# Mutating a nanobody against a DUF2442 domain-containing protein

The target is a DUF2442 domain-containing protein from Gammaproteobacteria.

Target sequence: MTLPKVSTVIAKPGYILVLKFTDGKTGEVCIAESLHGPLFEPLRKPENFLLAAVDDFGAVYWPLPECNHTPDYAPDALYRMLG

Starting nanobody, numbered sequentially along the chain: QVQLVESGGGLVQAGGSLRLSCAASGRSLEILVSGWFRQAPGKEREFVAVVITIDGSTDYAHSVKGRFTISRDNAKNTVYLQMNSLKPEDTAVYYCAVQFEGPRGQSRFYWGQGTQVTVSS

Computed backbone of the complex, before any changes:
């Protein structure tokens, strides 16, 4: 079974990610409950959350210049959240 | 490749208005999101406004809601920020940011060089 890969992400207000996967699956997930701890808390700010991007491996990440670590979200976790 | 050109900044008295423009040029790409951010000296960049192309939805920072309006001209690939009732606290460099869907399915933001807005009291 091939691991899921995100092809497109759009971050929307309300901590919502609109996702399209390479296999054609689409949907929206709210990740507000994940936004805690040193890595993810900065994403509660809209100026950070809205910049969600997809890397070459199909993972969602946030390019945050003020942070030492780049938050990312595993594509298989996001895939499961879409049901 | 993709070039974003902001214009419309300048010096204005408190209570005045400015309209910022951000024109995207270069290769034809699918625009997903257009937004405005700002950064005052010594402060972190903050979100100002966003418009999402697929459904036209908008959102604004609490500090500008009711005073600023974001809009797009799809035919010109241009996003606008109409700024009314300006306050000295709005003084900042304003950046447009546009998210494109790449030809390989990647999505990422491109940024303009910024335009200075200065609001005198």
């Amino acid at each position: 079974m091939t691991l899921p890969k995100v092809s497109t992400v759009i971050a929307k207000p309300g901590y919502i990610l609109v996702l399209k996967f390479t296999d054609g699956k689409t949907g929206e997930v709210c990740i507000a409950e994940s936004l805690h701890g040193p890595l993810f808390e900065p994403l509660r700010k809209p100026e950070n959350f809205l910049l969600a991007a997809v890397d070459d491996f199909g993972a969602v990440y946030w390019p945050l210049p003020e942070c030492n670590h780049t938050p990312d979200y595993a594509p298989d976790a996001l895939y499961r959240m879409l049901g | 490749q993709v070039q974003l050109v902001e214009s419309g900044g300048g010096l204005v008295q408190a209570g005045g208005s400015l309209r910022l423009s951000c024109a995207a040029s270069g290769r034809s790409l699918e625009i997903l999101v257009s937004g405005w951010f700002r950064q005052a000296p010594g402060k972190e960049r903050e979100f100002v406004a966003v418009v999402i192309t697929i459904d036209g939805s908008t959102d604004y920072a609490h500090s500008v809601k009711g005073r600023f309006t974001i809009s797009r001209d799809n035919a010109k690939n241009t996003v606008y920020l109409q700024m009314n009732s300006l306050k000295p606290e709005d003084t900042a460099v304003y950046y447009c940011a546009v998210q494109f869907e790449g030809p390989r399915g990647q999505s990422r933001f491109y940024w303009g060089q910024g335009t200075q807005v200065t609001v005198s009291s």

Every structure and binding outcome here comes from prediction, and nothing was measured.

## Round 1: Asp55Trp

Asp55Trp, in CDR2, makes predicted binding much weaker. The binder's Asp55 forms a salt bridge with target Lys12, whereas the mutant has no reliable docking arrangement. Losing the charge, adding bulk or both may be responsible. The starting design remains the parent.

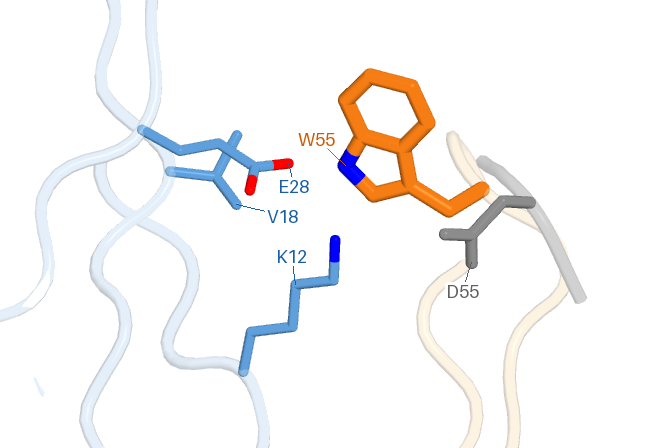
Asp55Trp near target Lys12, Val18 and Glu28, with the old side chain gray, the new one orange and target residues blue. Throughout, dashed lines are the polar contacts of just the one model drawn; some don't hold up in repeat predictions, and the text doesn't count them.

## Round 2: Phe100Val + Phe109Trp

Phe100Val + Phe109Trp, both in CDR3, gives a better predicted binder and becomes the parent. Binder position 100 makes no consistent contact before or after. Phe109 rests on target Leu50 and Leu51, in a helix; Trp109 keeps Leu51 and, with an indole NH that phenylalanine lacks, hydrogen-bonds to the backbone at target Leu51 and Ala52. Binder Arg45 also gains a hydrogen bond to target Asn48. Tryptophan is the likelier contributor, though the mutations arrive together.

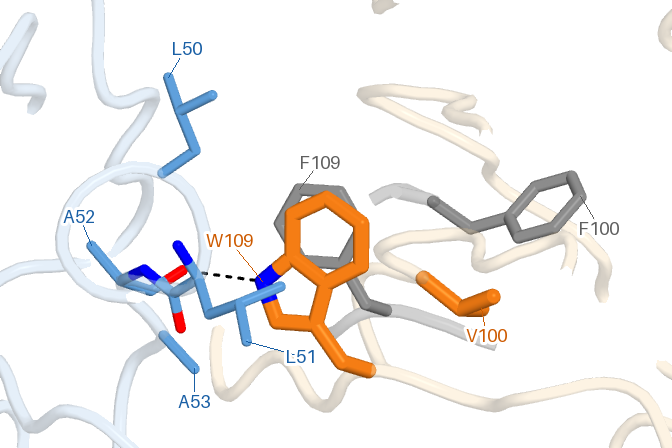
Phe109Trp + Phe100Val, with target Leu50, Leu51, Ala52 and Ala53.

## Round 3: Trp109Tyr

With Trp109Tyr, predicted binding is weaker. Tyrosine still lies against the target's leucines, but its hydrogen bond goes to the Leu50 backbone instead. Binder Phe37 loses target Leu51, and the Arg45 bond to target Asn48 disappears. Tryptophan's particular shape and donor position seem to suit this site, and it stays.

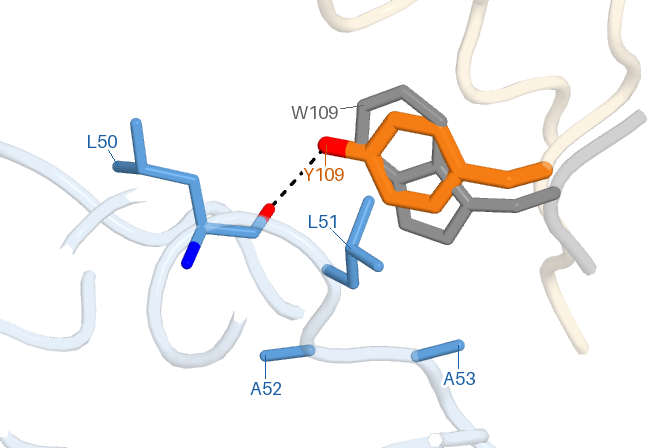
Trp109Tyr beside target Leu50 through Ala53.

## Round 4: Trp109Arg

Trp109Arg is computed to be strongly unfavorable and is dropped. No dependable complex emerges. Arginine can donate hydrogen bonds, but a flexible, charged chain is probably a poor substitute for a ring against target Leu51.

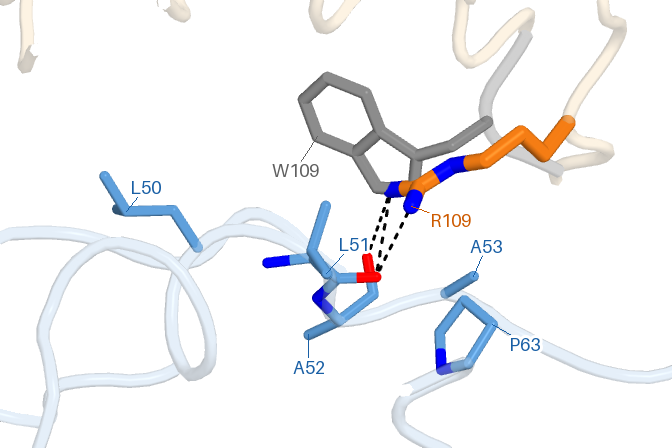
Trp109Arg with target Leu50 through Ala53 and Pro63.

## Round 5: Ser107Trp + Trp109Met

Ser107Trp + Trp109Met yields a far poorer predicted binder, with no trustworthy placement on the target. In the parent, CDR3 Ser107 hydrogen-bonds to the backbone of target Val54, in a strand. Tryptophan may crowd that close approach, while methionine cannot supply Trp109's side-chain hydrogen bonding. Either could explain the result, and neither is kept.

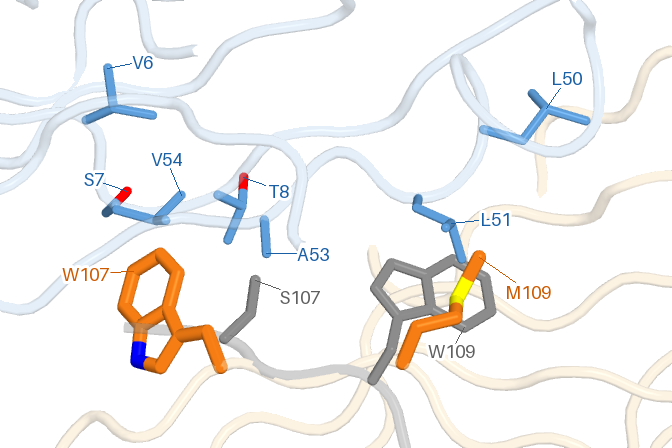
Ser107Trp + Trp109Met near target Thr8, Leu50, Leu51 and Val54.

## Round 6: Leu29Phe

For Leu29Phe, in CDR1, predicted binding is weaker, so the parent stands. Neither side chain touches the target consistently. Binder Arg45 loses its hydrogen bond to target Asn48, but the contacts do not show how the mutation would cause this.

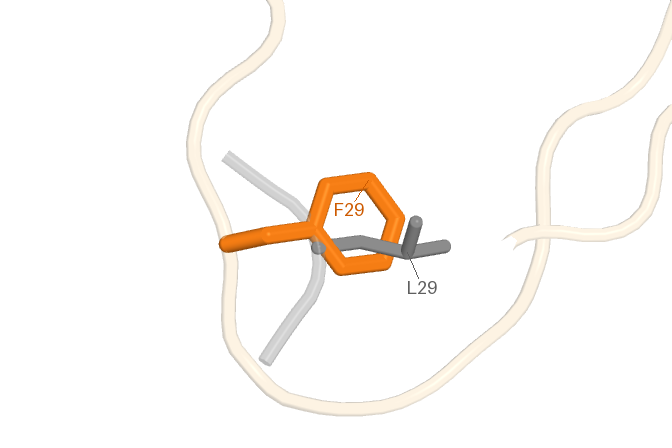
Leu29Phe, with no target residue close enough to draw.

## Round 7: Gln106Asn

Gln106Asn, in CDR3, is computed to be favorable and is carried forward. Glutamine only grazes target Val54, Asp55 and Asp56, while asparagine hydrogen-bonds to Asp56, in a loop. Being one carbon shorter may place the amide better. Binder Leu32 also picks up target Thr8.

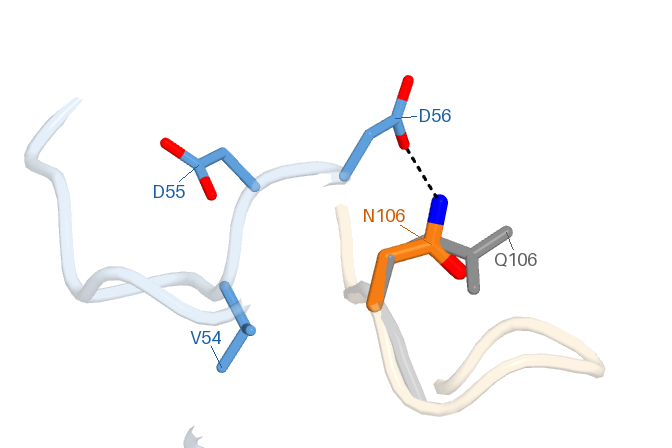
Gln106Asn beside target Val54, Asp55 and Asp56.

## Round 8: Ile52Leu + Asp59Asn + Ser107Gly

Ile52Leu + Asp59Asn + Ser107Gly leaves predicted binding far weaker, and the parent is retained. In its CDR2, Ile52 lies on target Ile10 and Lys12, and Asp59 on target Pro13. The mutations alter branching, remove a charge and loosen the backbone facing target Val54. With no convincing complex to inspect, these effects cannot be separated.

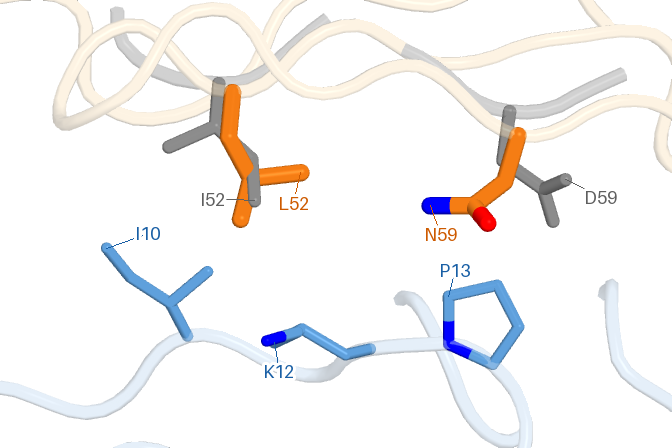
Ile52Leu and Asp59Asn, with target Ile10, Lys12 and Pro13.

## Round 9: Leu32Phe + Val33Ser + Ser107Arg

Leu32Phe + Val33Ser + Ser107Arg is a much poorer predicted binder and is set aside. Its docking is uncertain. In the parent's CDR1, Leu32 touches target Thr8 and Val33 touches target Ile10. A larger ring, a lost hydrophobic group or a long arginine at the Val54 backbone contact could each disturb the fit.

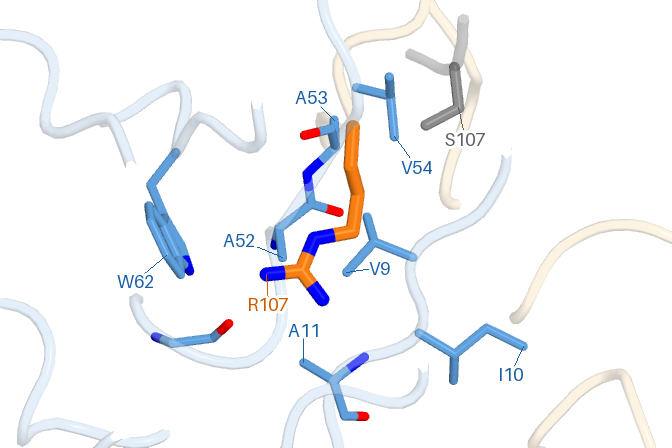
Ser107Arg, with the variant laid onto the earlier design's pose, near target Val9, Phe49, Val54 and Trp62.

## Round 10: Ile52Tyr + Gly105Asn + Ser107Thr

With Ile52Tyr + Gly105Asn + Ser107Thr, predicted binding is stronger, and this becomes the parent. Tyr52 covers the same target residues as isoleucine, Ile10 and Lys12. In CDR3, Gly105 only skims the surface, whereas Asn105 settles against target Ser7 and Thr22. Thr107 preserves serine's hydrogen bonding and adds packing on target Thr8 and Val54, plausibly through its extra methyl group. The new contacts point toward CDR3 without singling out one mutation.

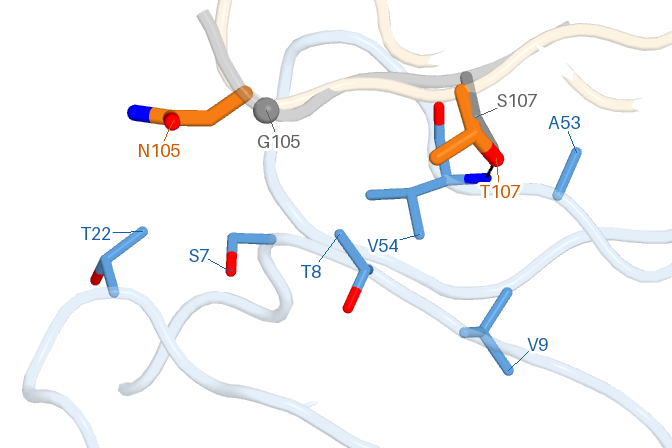
Ser107Thr and Gly105Asn, with target Ser7, Thr8, Thr22 and Val54.

## Round 11: Asp59Phe + Asn106Lys

Asp59Phe + Asn106Lys is computed to be unfavorable, leaving the parent in place. Phe59 keeps target Pro13 and adds Leu50, and Lys106 replaces the hydrogen bond to target Asp56 with a salt bridge. Both look attractive, but binder Leu32 shifts from target Thr8 to Ile10, and binder Val33 loses Ile10. The contacts give no clear explanation: added interactions do not guarantee a better prediction.

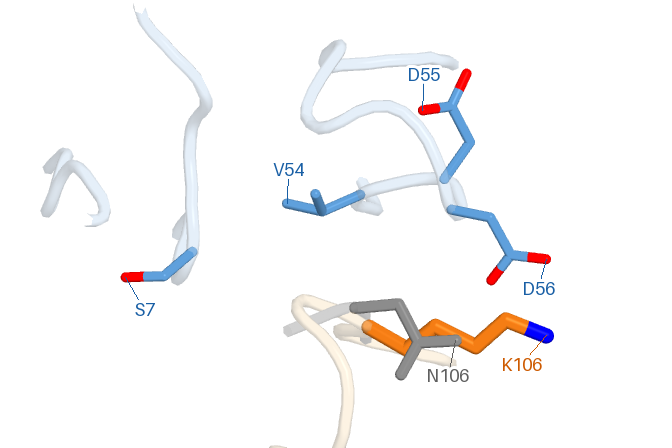
Asn106Lys near target Ser7, Val54, Asp55 and Asp56.

## Round 12: Asn106Gly + Thr107Ser

Asn106Gly + Thr107Ser produces a poorer predicted binder and is not kept. Glycine gives up the hydrogen bond to target Asp56. Serine still bonds to the target Val54 backbone but lacks threonine's packing. Nearby, binder Arg104 loses its salt bridge with target Asp56, and Asn105 loses target Thr22, suggesting that this stretch of CDR3 works as a unit.

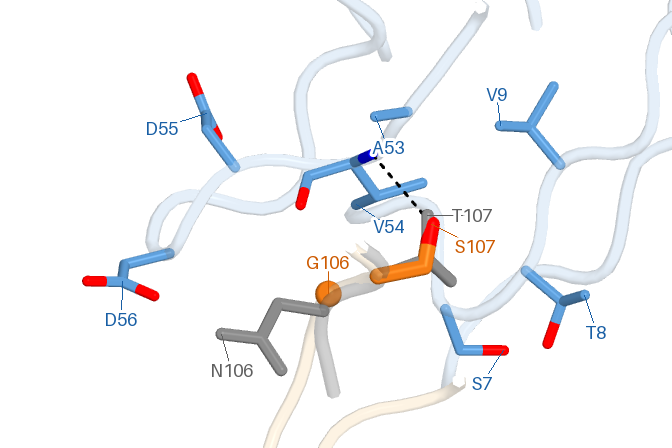
Thr107Ser + Asn106Gly, with target Thr8, Val54 and Asp56.

## Round 13: Arg108His

Arg108His, in CDR3, leaves predicted binding essentially unchanged, and the parent keeps arginine. Arg108 has no persistent contact, and histidine merely brushes target Tyr61. This side chain appears to matter little, although both its neighbors sit in the interface.

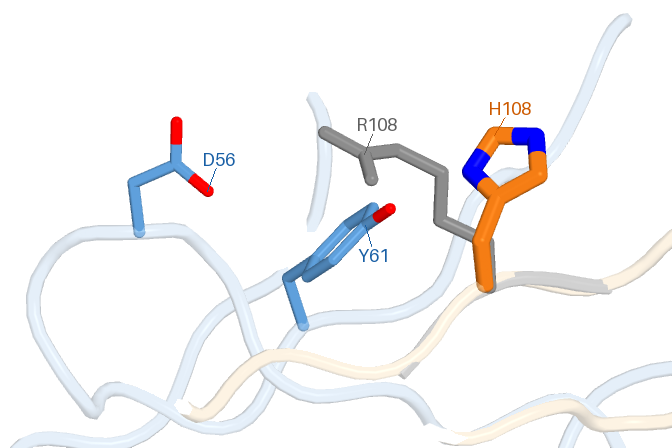
Arg108His with target Asp56 and Tyr61.

## Round 14: Tyr52Met

After Tyr52Met, predicted binding is weaker, so tyrosine stays. Methionine retains target Ile10 but loses Lys12. Lysine's long hydrocarbon stem offers a packing surface, and covering both residues seems to matter.

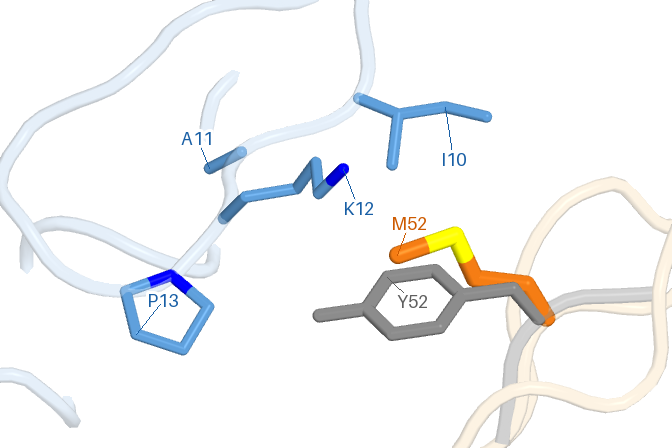
Tyr52Met beside target Ile10 through Pro13.

## Round 15: Tyr52Ile

Tyr52Ile is computed to be about neutral, and the parent is unchanged. Isoleucine spans target Ile10 and Lys12 as tyrosine does, while binder Asp55 regains its salt bridge with Lys12. An aromatic ring therefore seems unnecessary, and round 10's gain probably comes from the CDR3 mutations.

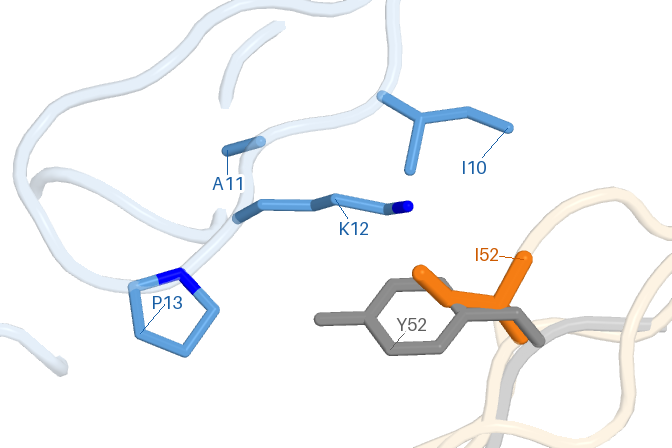
Tyr52Ile beside target Ile10 through Pro13.

## Round 16: Tyr52Arg + Glu101Met + Asn106Asp

Tyr52Arg + Glu101Met + Asn106Asp is computed to be highly unfavorable and is discarded. Arg52 keeps target Ile10 and hydrogen-bonds to the target Ala11 backbone, but no longer covers Lys12. In CDR3, Met101 has only a faint version of Glu101's contact with target Thr8. Asp106 replaces a hydrogen bond with a negative charge beside target Asp56. Repulsion is a plausible contributor, though all three changes may cost something.

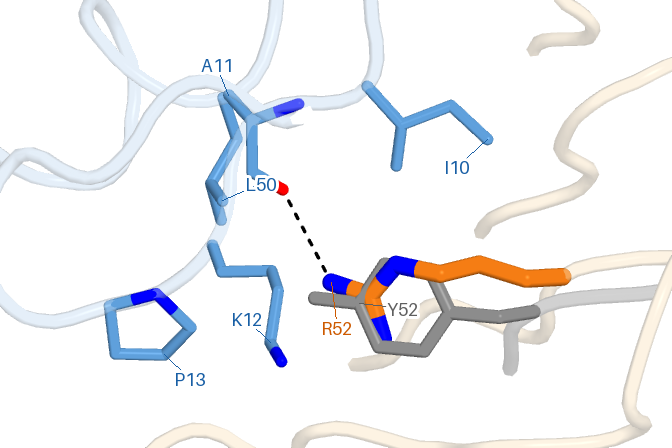
Tyr52Arg with target Ile10 through Pro13 and Leu50.

## The final design

The best design is the one from round 10, a far better predicted binder than the start, with a confidently modelled interface. It carries Ile52Tyr + Phe100Val + Gly105Asn + Gln106Asn + Ser107Thr + Phe109Trp.

Final sequence: QVQLVESGGGLVQAGGSLRLSCAASGRSLEILVSGWFRQAPGKEREFVAVVYTIDGSTDYAHSVKGRFTISRDNAKNTVYLQMNSLKPEDTAVYYCAVQVEGPRNNTRWYWGQGTQVTVSS

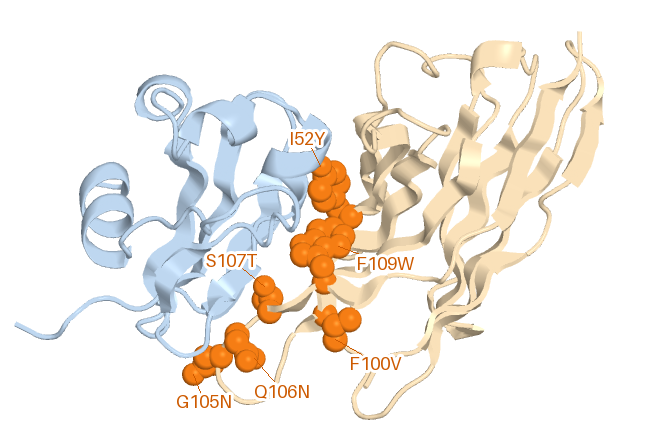
The whole final complex, with the target pale blue, the binder pale orange and side chains that differ from the start as orange spheres.

## What this target wants from a binder

At the target's helix, the predictions favor tryptophan at binder position 109, combining packing on Leu51 with backbone hydrogen bonding. Framework Phe37, Phe47 and Trp111 add aromatic cover, while Glu44 and Arg45 meet target Lys45 and Asn48, respectively. These framework residues were never varied, nor was binder Gln99, which bonds to the backbone of target Val9 and Ala52.

Along target Val54 and Asp56, they favor a small hydroxyl-bearing residue at binder position 107, threonine in the best design, and a short, neutral amide at 106. Binder Arg104 pairs with Asp56, and Asn105 reaches target Ser7 and Thr22. Over target Ile10 and Lys12, binder position 52 does best with a side chain that covers both, either tyrosine or isoleucine.

The predictions argue against tyrosine or arginine at binder position 109, methionine at 52, tryptophan at 55 and phenylalanine at 29. Glycine or bulky residues at 107, and glycine or charged residues at 106, also look risky, though they appear only alongside other mutations.